Side-chain swaps in a nanobody directed at a PRC-barrel domain protein

The site on this target, a PRC-barrel domain-containing protein from a Planctomycetia bacterium, posed a mixed chemical problem. Aromatic and aliphatic side chains lay among acidic ones, so a binder had to cover a greasy surface while accommodating nearby negative charge. All structures and binding effects described here were computed, not measured.

Target sequence: MTFVLRYTTGEDVQLYDVIKTGNGNIGVIEKLLAPGSIDAEAFFVFDAGGVLIQENWDGKPGYLVMEADDIPEWEDTSFIRRGTARDLLPRS

Starting nanobody sequence: QVQLVESGGGSVQAGGSLRLSCAASGVTNSIDATGWFRQAPGKQREFVAAIKLSDGRTYYADSVKGRFTITRDNAKNTMYLQMDSLKPEDTAVYYCNALARLPGGGRELYWGQGTQVTVSS

Predicted starting complex, target first:
């Protein structure tokens, strides 16, 4: 099955996208968790897949795992712009 | 926040059994999912088994289905991996992991230090 994930506004979800999360925070897509991948297994999203989002909590990274099929959570997520790895905070 | 300590590893002959334990301490009421990975010498870490606490669903790697069983004792904040019909190919360091909620809603992966399992022919 092809893993296709889109924001409610229609853009494809891409690595390093800058978003506003359902928590109201600015976040960056840090990893794409493809269904069945080792990353998806490590983050417990398995066959659904999903994303790992790094949120900015007053200059400290926080992490949110969103399953690809968690429709309410995606409805609360807003695409802001494409980003790069420079948009990520250093991991502590 | 969360600390994970594995135990129960050791040496066993092929066809034997072991039970691994993963004891969690700290803010353990925030754990969403917990599971086991393993890493054999010269190989990448690979998934073994997991349980999601939200719905109780269990997941197993194909190589261990029917031989390994993951269970959890909520009262002790301890997860177990029952490993039956062990094969030399199961030889590895076994790591437990957990995904936990932090104060403020974030998530973090925690890993144990690992416990060695050796299965002899």
């Amino acid at each position: 099955m092809t893993f296709v994930l889109r924001y409610t506004t229609g853009e494809d979800v891409q690595l390093y996208d800058v978003i506003k999360t359902g928590n109201g925070n600015i976040g960056v897509i840090e990893k794409l968790l493809a269904p069945g991948s080792i990353d998806a297994e490590a983050f417990f999203v398995f066959d659904a897949g999903g994303v790992l989002i790094q949120e900015n909590w007053d200059g400290k990274p926080g992490y949110l795992v969103m399953e690809a099929d968690d429709i309410p959570e995606w409805e609360d997520t807003s695409f802001i712009r494409r980003g790069t790895a420079r948009d990520l905070l250093p991991r502590s | 926040q969360v600390q994970l300590v594995e135990s129960g590893g050791g040496s066993v002959q092929a066809g034997g059994s072991l039970r691994l334990s993963c004891a969690a301490s700290g803010v353990t009421n925030s754990i969403d999912a917990t599971g086991w990975f393993r890493q054999a010498p010269g190989k990448q870490r690979e998934f073994v088994a997991a349980i999601k606490l939200s719905d109780g669903r269990t997941y197993y790697a194909d190589s261990v289905k029917g031989r390994f069983t993951i269970t959890r004792d909520n009262a002790k904040n301890t997860m177990y991996l029952q490993m039956d019909s062990l094969k030399p190919e199961d030889t590895a360091v076994y790591y437990c992991n957990a995904l936990a909620r932090l104060p403020g809603g974030g998530r973090e992966l925690y890993w144990g230090q690992g416990t060695q399992v050796t299965v002899s022919s």

Residues were numbered sequentially along each chain, not by an antibody scheme. At the start, binder A33, A50, N97, L99 and L109 surrounded target F44, and binder K52 formed a salt bridge with target E67. Each variant carried swaps in the binder and was compared with the baseline, the best design up to that point.

1. The first variant swapped G to E at position 105 and L to I at position 109, both in CDR3. G105 had no stable contact, while L109 lay against target F43 and F44. Incorporating the pair was predicted to reduce affinity. No reliable pose emerged, and the effects of the added charge and the altered branching could not be separated.

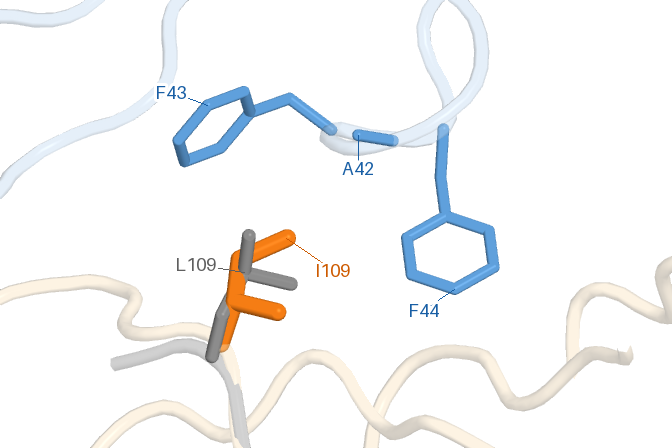
L to I at position 109 near target A42, F43 and F44, with the old side chain gray, the new one orange and target residues blue. Here and below, any dashes link polar atoms that lie close in one sampled model; the text goes by what most predictions agree on, which may be fewer bonds.

2. Y was swapped to M at position 59 in CDR2, where the tyrosine rested on target F46. When this swap was introduced, predicted binding declined. The complex could not be modelled with confidence, possibly because a flexible chain replaced a flat ring against the phenylalanine.

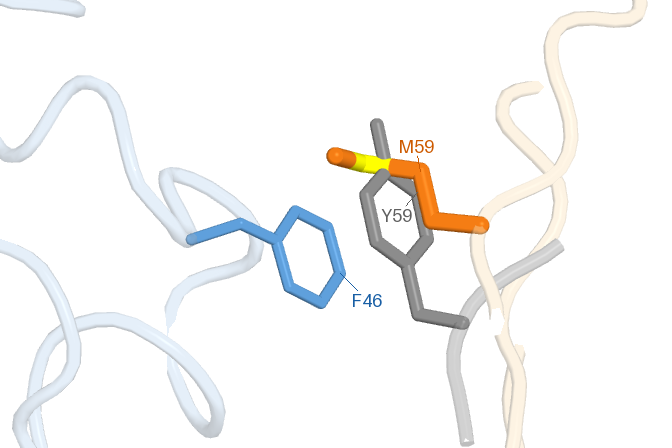
Y to M at position 59 beside target F46.

3. This variant combined R to S at position 107 with L to H at position 109. R107 grazed target Y63, L64 and V65, and L109 covered target F43 and F44. Given both swaps, the binder was expected to bind far worse. No dependable pose was available to show which was responsible.

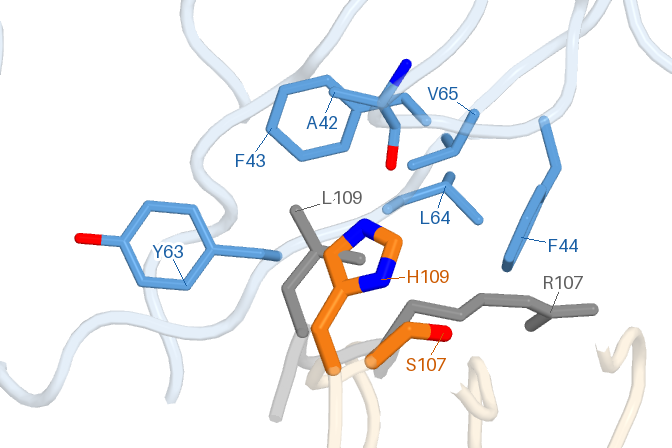
R to S at position 107 and L to H at position 109 near target F43, F44 and Y63 to V65.

4. T was swapped to N at position 34 in CDR1, and Y to H at position 59. T34 brushed target F44, and Y59 met target F46. Incorporating both left predicted affinity about the same. N34 remained marginal, while H59 kept the F46 contact and reached target E41. Histidine probably preserved the ring contact that methionine could not supply.

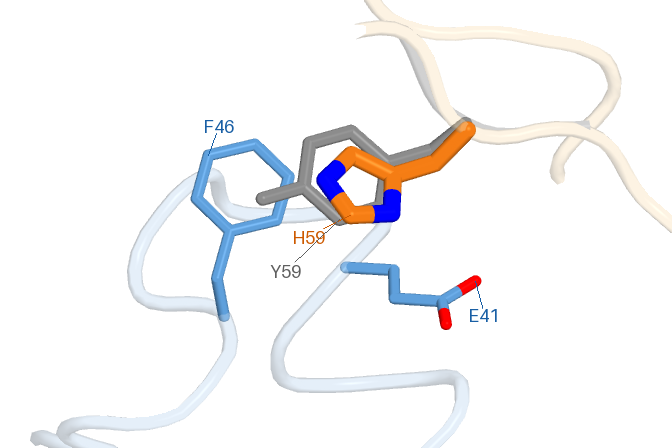
Y to H at position 59 beside target E41 and F46.

5. The swaps were A to L at position 33, R to S at position 107 and E to K at position 108. A33 sat against target F44, R107 skimmed target Y63 to V65, and E108 just reached Y63. When they were introduced, predicted binding declined sharply, with no credible pose. Leucine may have crowded F44, but it was not tested alone.

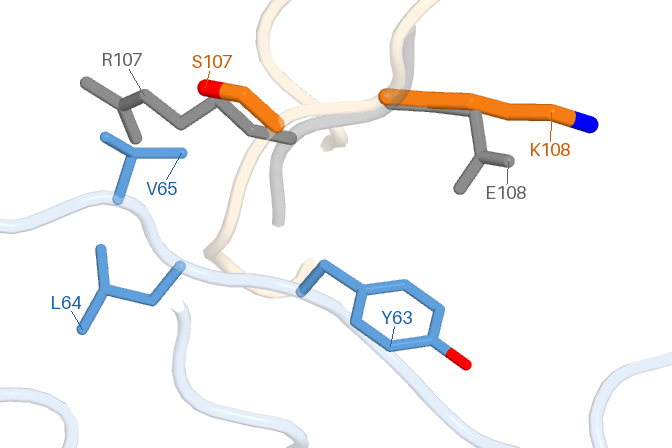
R to S at position 107 and E to K at position 108 near target Y63, L64 and V65.

6. G was swapped to V at position 105, where glycine made no lasting contact. With valine, the binder was expected to bind far better, and this variant became the baseline. V105 only grazed target N23, but binder R101 gained salt bridges with target D70 and E73, and binder A33 reached target F46. The benefit therefore seemed indirect: valine may have restricted a flexible CDR3 to a shape that suited the site.

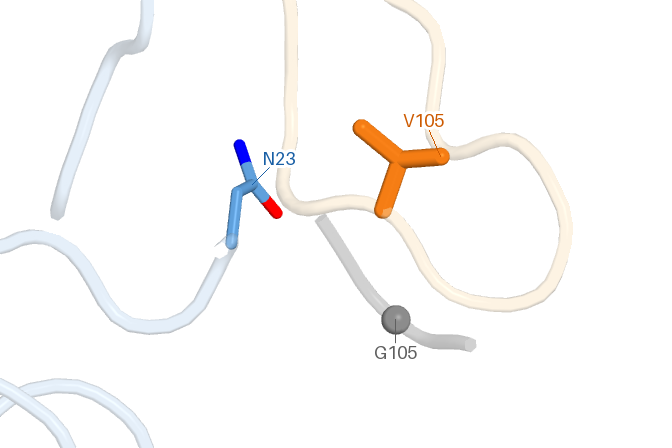
G to V at position 105 near target N23.

7. L was swapped to R at position 99 in CDR3, where leucine lay against target F44 and V65. Incorporating arginine was predicted to reduce affinity greatly. In a shifted pose, R99 hydrogen-bonded to the backbone of target F43 and F44 and paired with target E67, but no longer packed against V65. The polar gains probably did not repay the cost of placing a charge in a hydrophobic patch.

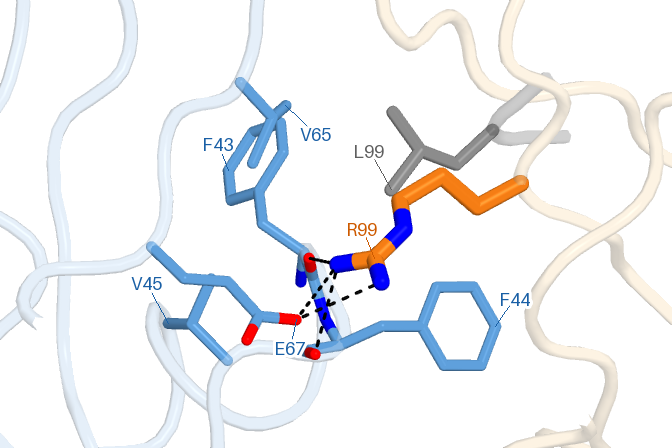
L to R at position 99 among target F43, F44, V65 and E67.

8. This variant swapped R to K at position 107 and L to I at position 109. In the baseline, R107 paired with target E67 and made a backbone hydrogen bond with target V65. L109 touched target F43, F44, Y63 and V65 and bonded backbone to backbone with Y63. When both swaps were introduced, predicted binding fell steeply. No trustworthy pose explained the loss, although both variants carrying I109 had fared poorly.

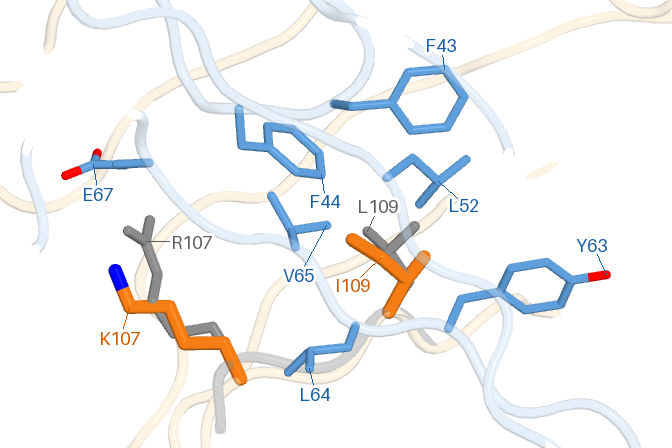
R to K at position 107 and L to I at position 109 near target F43, F44, Y63, V65 and E67.

9. T was swapped to Y at position 34, and V to Y at position 105. The old residues lightly touched target F44 and N23, respectively. Given both tyrosines, the binder was expected to bind far worse. Y34 stayed marginal, whereas Y105 spread over target T21 to N23, L64, M66, E73 and D76 and hydrogen-bonded to target T77. Binder R101 lost its salt bridges, suggesting that the larger ring may have displaced more valuable interactions.

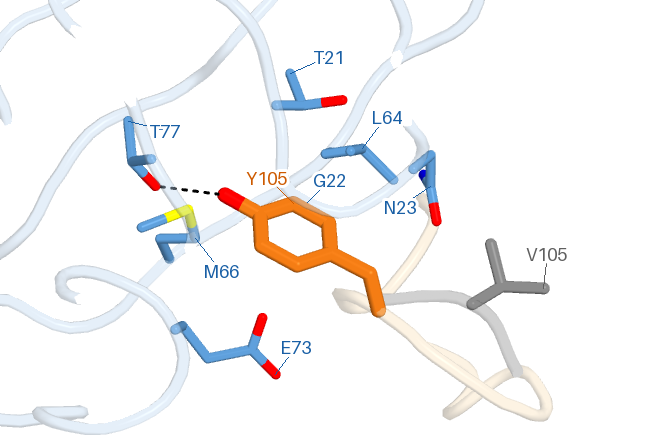
V to Y at position 105 among target T21, G22, N23, L64, M66, E73 and T77.

10. R was swapped to S at position 107 alone, where arginine engaged target E67 and the V65 backbone. Incorporating serine left predicted affinity essentially unaltered. The E67 contact disappeared, but the backbone bond survived. As the pose shifted, binder K52 paired with E67 and the backbone of binder G104 bonded to target E73, which may have compensated.

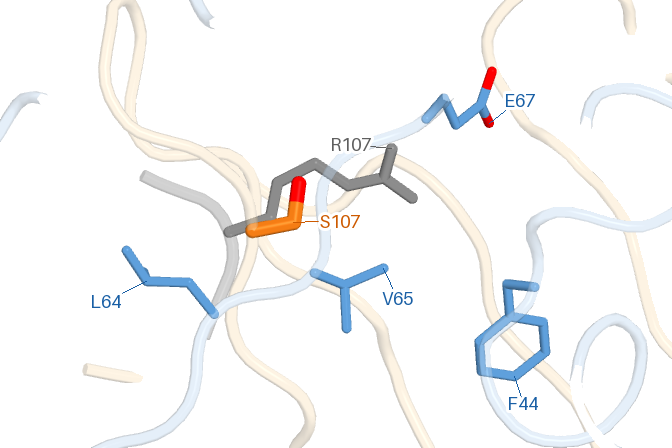
R to S at position 107 near target F44, L64, V65 and E67.

11. The swaps were A to I at position 33, V to G at position 105 and R to S at position 107. A33 contacted target F44 and F46, V105 grazed target N23, and R107 held target V65 and E67. When they were introduced, predicted binding declined greatly, and no pose was convincing. Serine alone had been tolerated, which pointed to the bulk at 33, the restored glycine, or both.

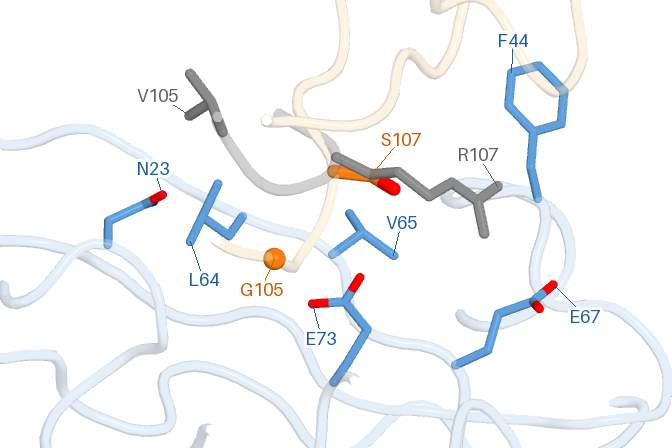
R to S at position 107 and V to G at position 105 near target N23, V65, E67 and E73.

12. A was swapped to T at position 33, and R to S at position 107. A33 lay against target F44 and F46, and R107 bound target V65 and E67. Given this pair, the binder was expected to bind better, and the variant became the baseline. T33 kept only the F44 contact, and S107 kept the backbone bond. The pose shifted, bringing binder framework residues F37 and F47 onto F44 and binder D32 close to the like-charged target E67. Because serine alone had been neutral, threonine probably supplied the gain, perhaps by reseating F44.

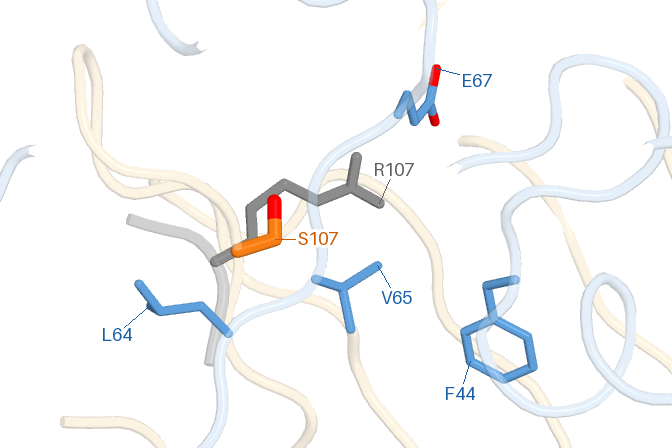
R to S at position 107 beside target F44, L64, V65 and E67.

13. This variant swapped G to D at position 35, K to R at position 52 and L to R at position 99. G35 brushed target F44, K52 paired with target E67, and L99 covered target F44 and V65. Incorporating the set was predicted to reduce affinity severely. The pose moved, R52 traded the salt bridge for contact with F44, and D35 grazed target A42 and F44. R99 bonded to the target F43 backbone but lost leucine's packing. Charge around F44 was a plausible cause, as in variant 7.

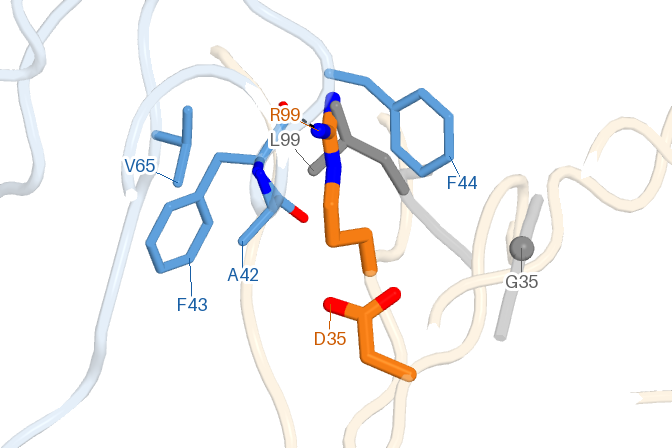
L to R at position 99 and G to D at position 35 near target A42, F43, F44 and V65.

14. The swaps were K to Y at position 52, S to G at position 107 and E to D at position 108. K52 paired with target E67, S107 bonded to the target V65 backbone, and E108 skimmed target Y63 and L64. When they were introduced, predicted binding dropped sharply. Without a reliable pose, the loss could not be traced to any one swap.

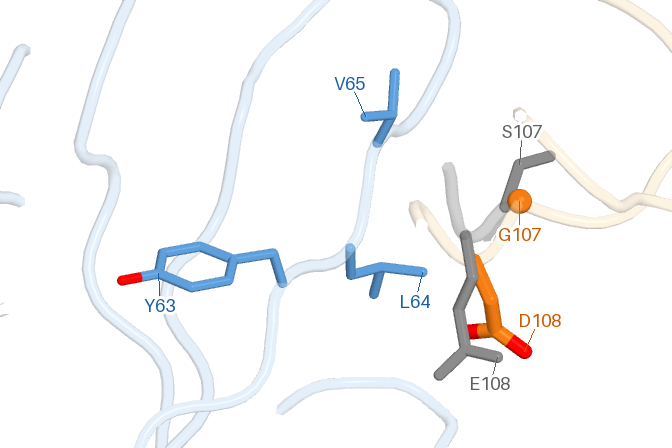
S to G at position 107 and E to D at position 108 near target Y63, L64 and V65.

15. T was swapped to I at position 33, where threonine rested on target F44. With isoleucine, the binder was expected to bind far worse, and no pose was dependable. Together with variants 5 and 11, this suggested room for alanine or threonine but not for a larger aliphatic chain.

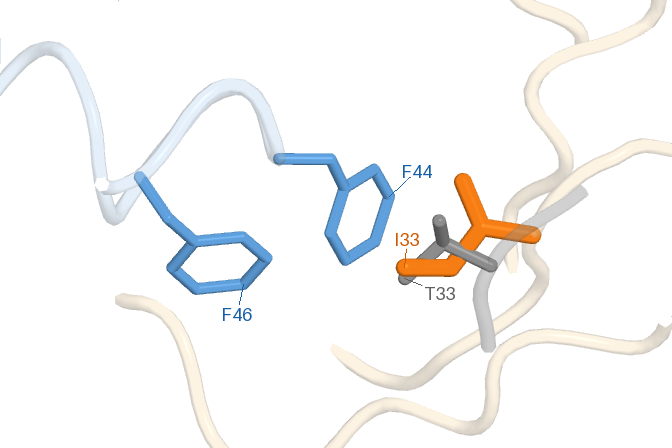
T to I at position 33 beside target F44 and F46.

16. Y was swapped to M at position 59, and S to Y at position 107. Y59 contacted target F46, and S107 bonded to the target V65 backbone. Incorporating both was predicted to reduce affinity greatly. The binder could not be placed reliably. Methionine had already been unfavorable alone, so the contribution of Y107 remained unknown.

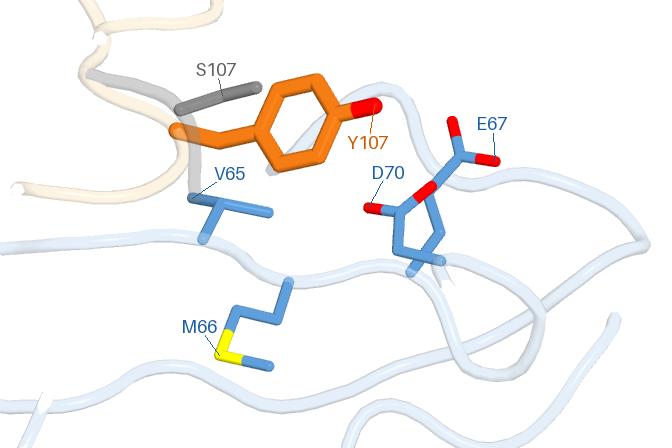
S to Y at position 107 near target V65, M66, E67 and D70.

17. This variant swapped G to D at position 35 and L to Q at position 102. G35 lightly touched target F44, and L102 grazed target L64 and E73. When both were introduced, predicted binding declined steeply. Q102 hydrogen-bonded to target N23 and D35 brushed target A42, but binder F37 and F47 lost their hold on F44. Aspartate may have disturbed this aromatic cluster, since F37 also left F44 in variant 13, although the swap was never isolated.

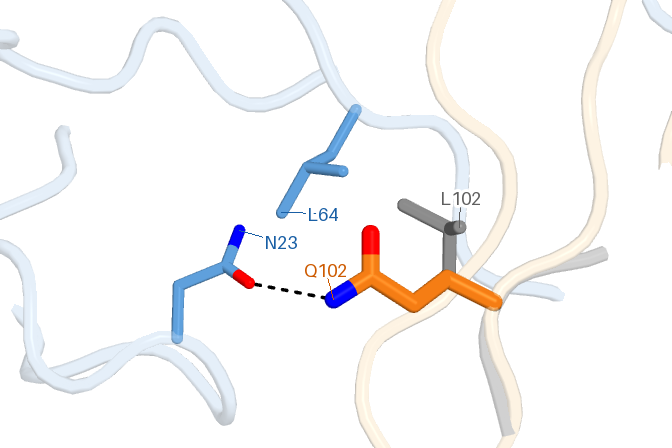
L to Q at position 102 near target N23 and L64.

18. The swaps were D to K at position 32, R to K at position 57 and L to H at position 109. D32 lay near target E67, R57 paired with target D47, and L109 covered target F43 and F44. Given these swaps, the binder was expected to bind better, and the variant became the baseline. K32 formed salt bridges with target E67 and D70, replacing those from binder K52 and R101. K57 retained D47, and H109 kept its packing while bonding to the F43 backbone. Relief of charge repulsion was a plausible reason, but no swap was isolated, and H109 had also appeared in the unfavorable variant 3.

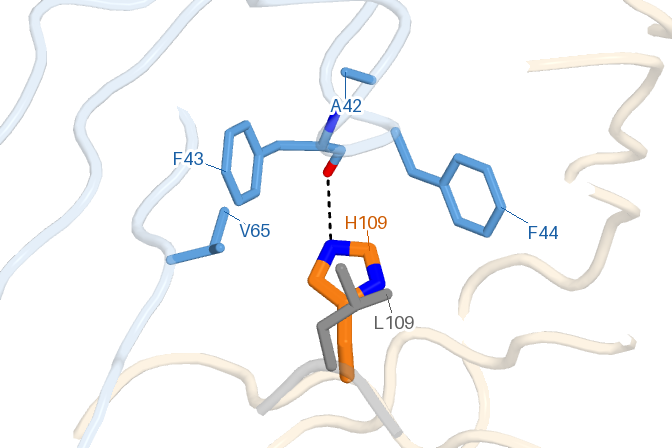
L to H at position 109 near target A42, F43, F44 and V65.

19. This variant swapped T to G at position 34, L to F at position 102 and S to N at position 107. T34 brushed target F44, L102 grazed target L64 and E73, and S107 bonded to the target V65 backbone. Incorporating them was predicted to reduce affinity greatly. No credible pose emerged, leaving the cause unresolved.

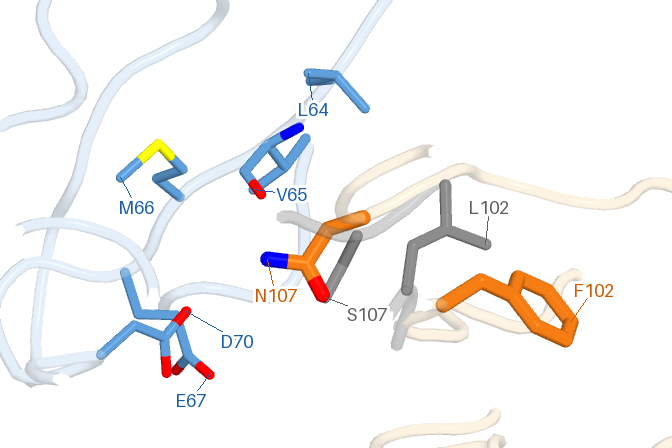
S to N at position 107 and L to F at position 102 near target L64 to E67 and D70.

Variant 18 was the best design overall, with a confidently modelled interface and far better predicted binding than the start. It carried K32, T33, K57, V105, S107 and H109, accumulated from variants 6, 12 and 18.

Final nanobody sequence: QVQLVESGGGSVQAGGSLRLSCAASGVTNSIKTTGWFRQAPGKQREFVAAIKLSDGKTYYADSVKGRFTITRDNAKNTMYLQMDSLKPEDTAVYYCNALARLPGVGSEHYWGQGTQVTVSS

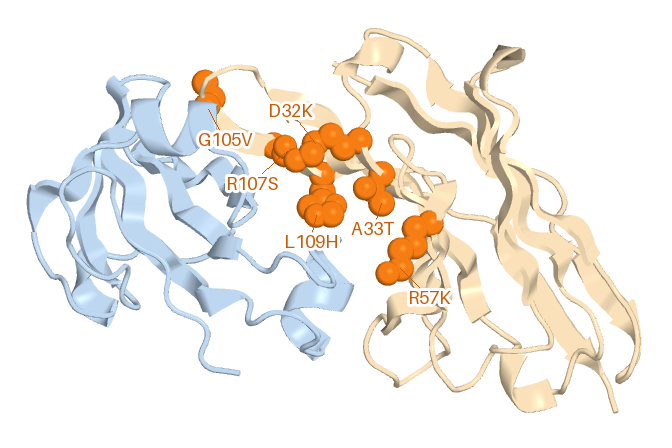
The final complex, with the target pale blue, the binder pale orange and side chains that differ from the start shown as orange spheres.

The predictions favored a largely uncharged enclosure for target F44, built from binder T33, F37, F47, A50, N97, L99 and H109, with a small side chain at 33, a hydrophobic one at 99 and a ring at 59 against target F46. Positive charge suited the acidic rim, where binder K32 met target E67 and D70, K57 met D47, and R101 met E73. In CDR3, valine was preferred at 105, and serine sufficed at 107 to keep the backbone bond with target V65. The predictions disfavored isoleucine at 33, methionine at 59, arginine at 99 and glycine at 105. Aspartate at 35, tyrosine at 105 and isoleucine at 109 were also suspect, although they were tested only alongside other swaps.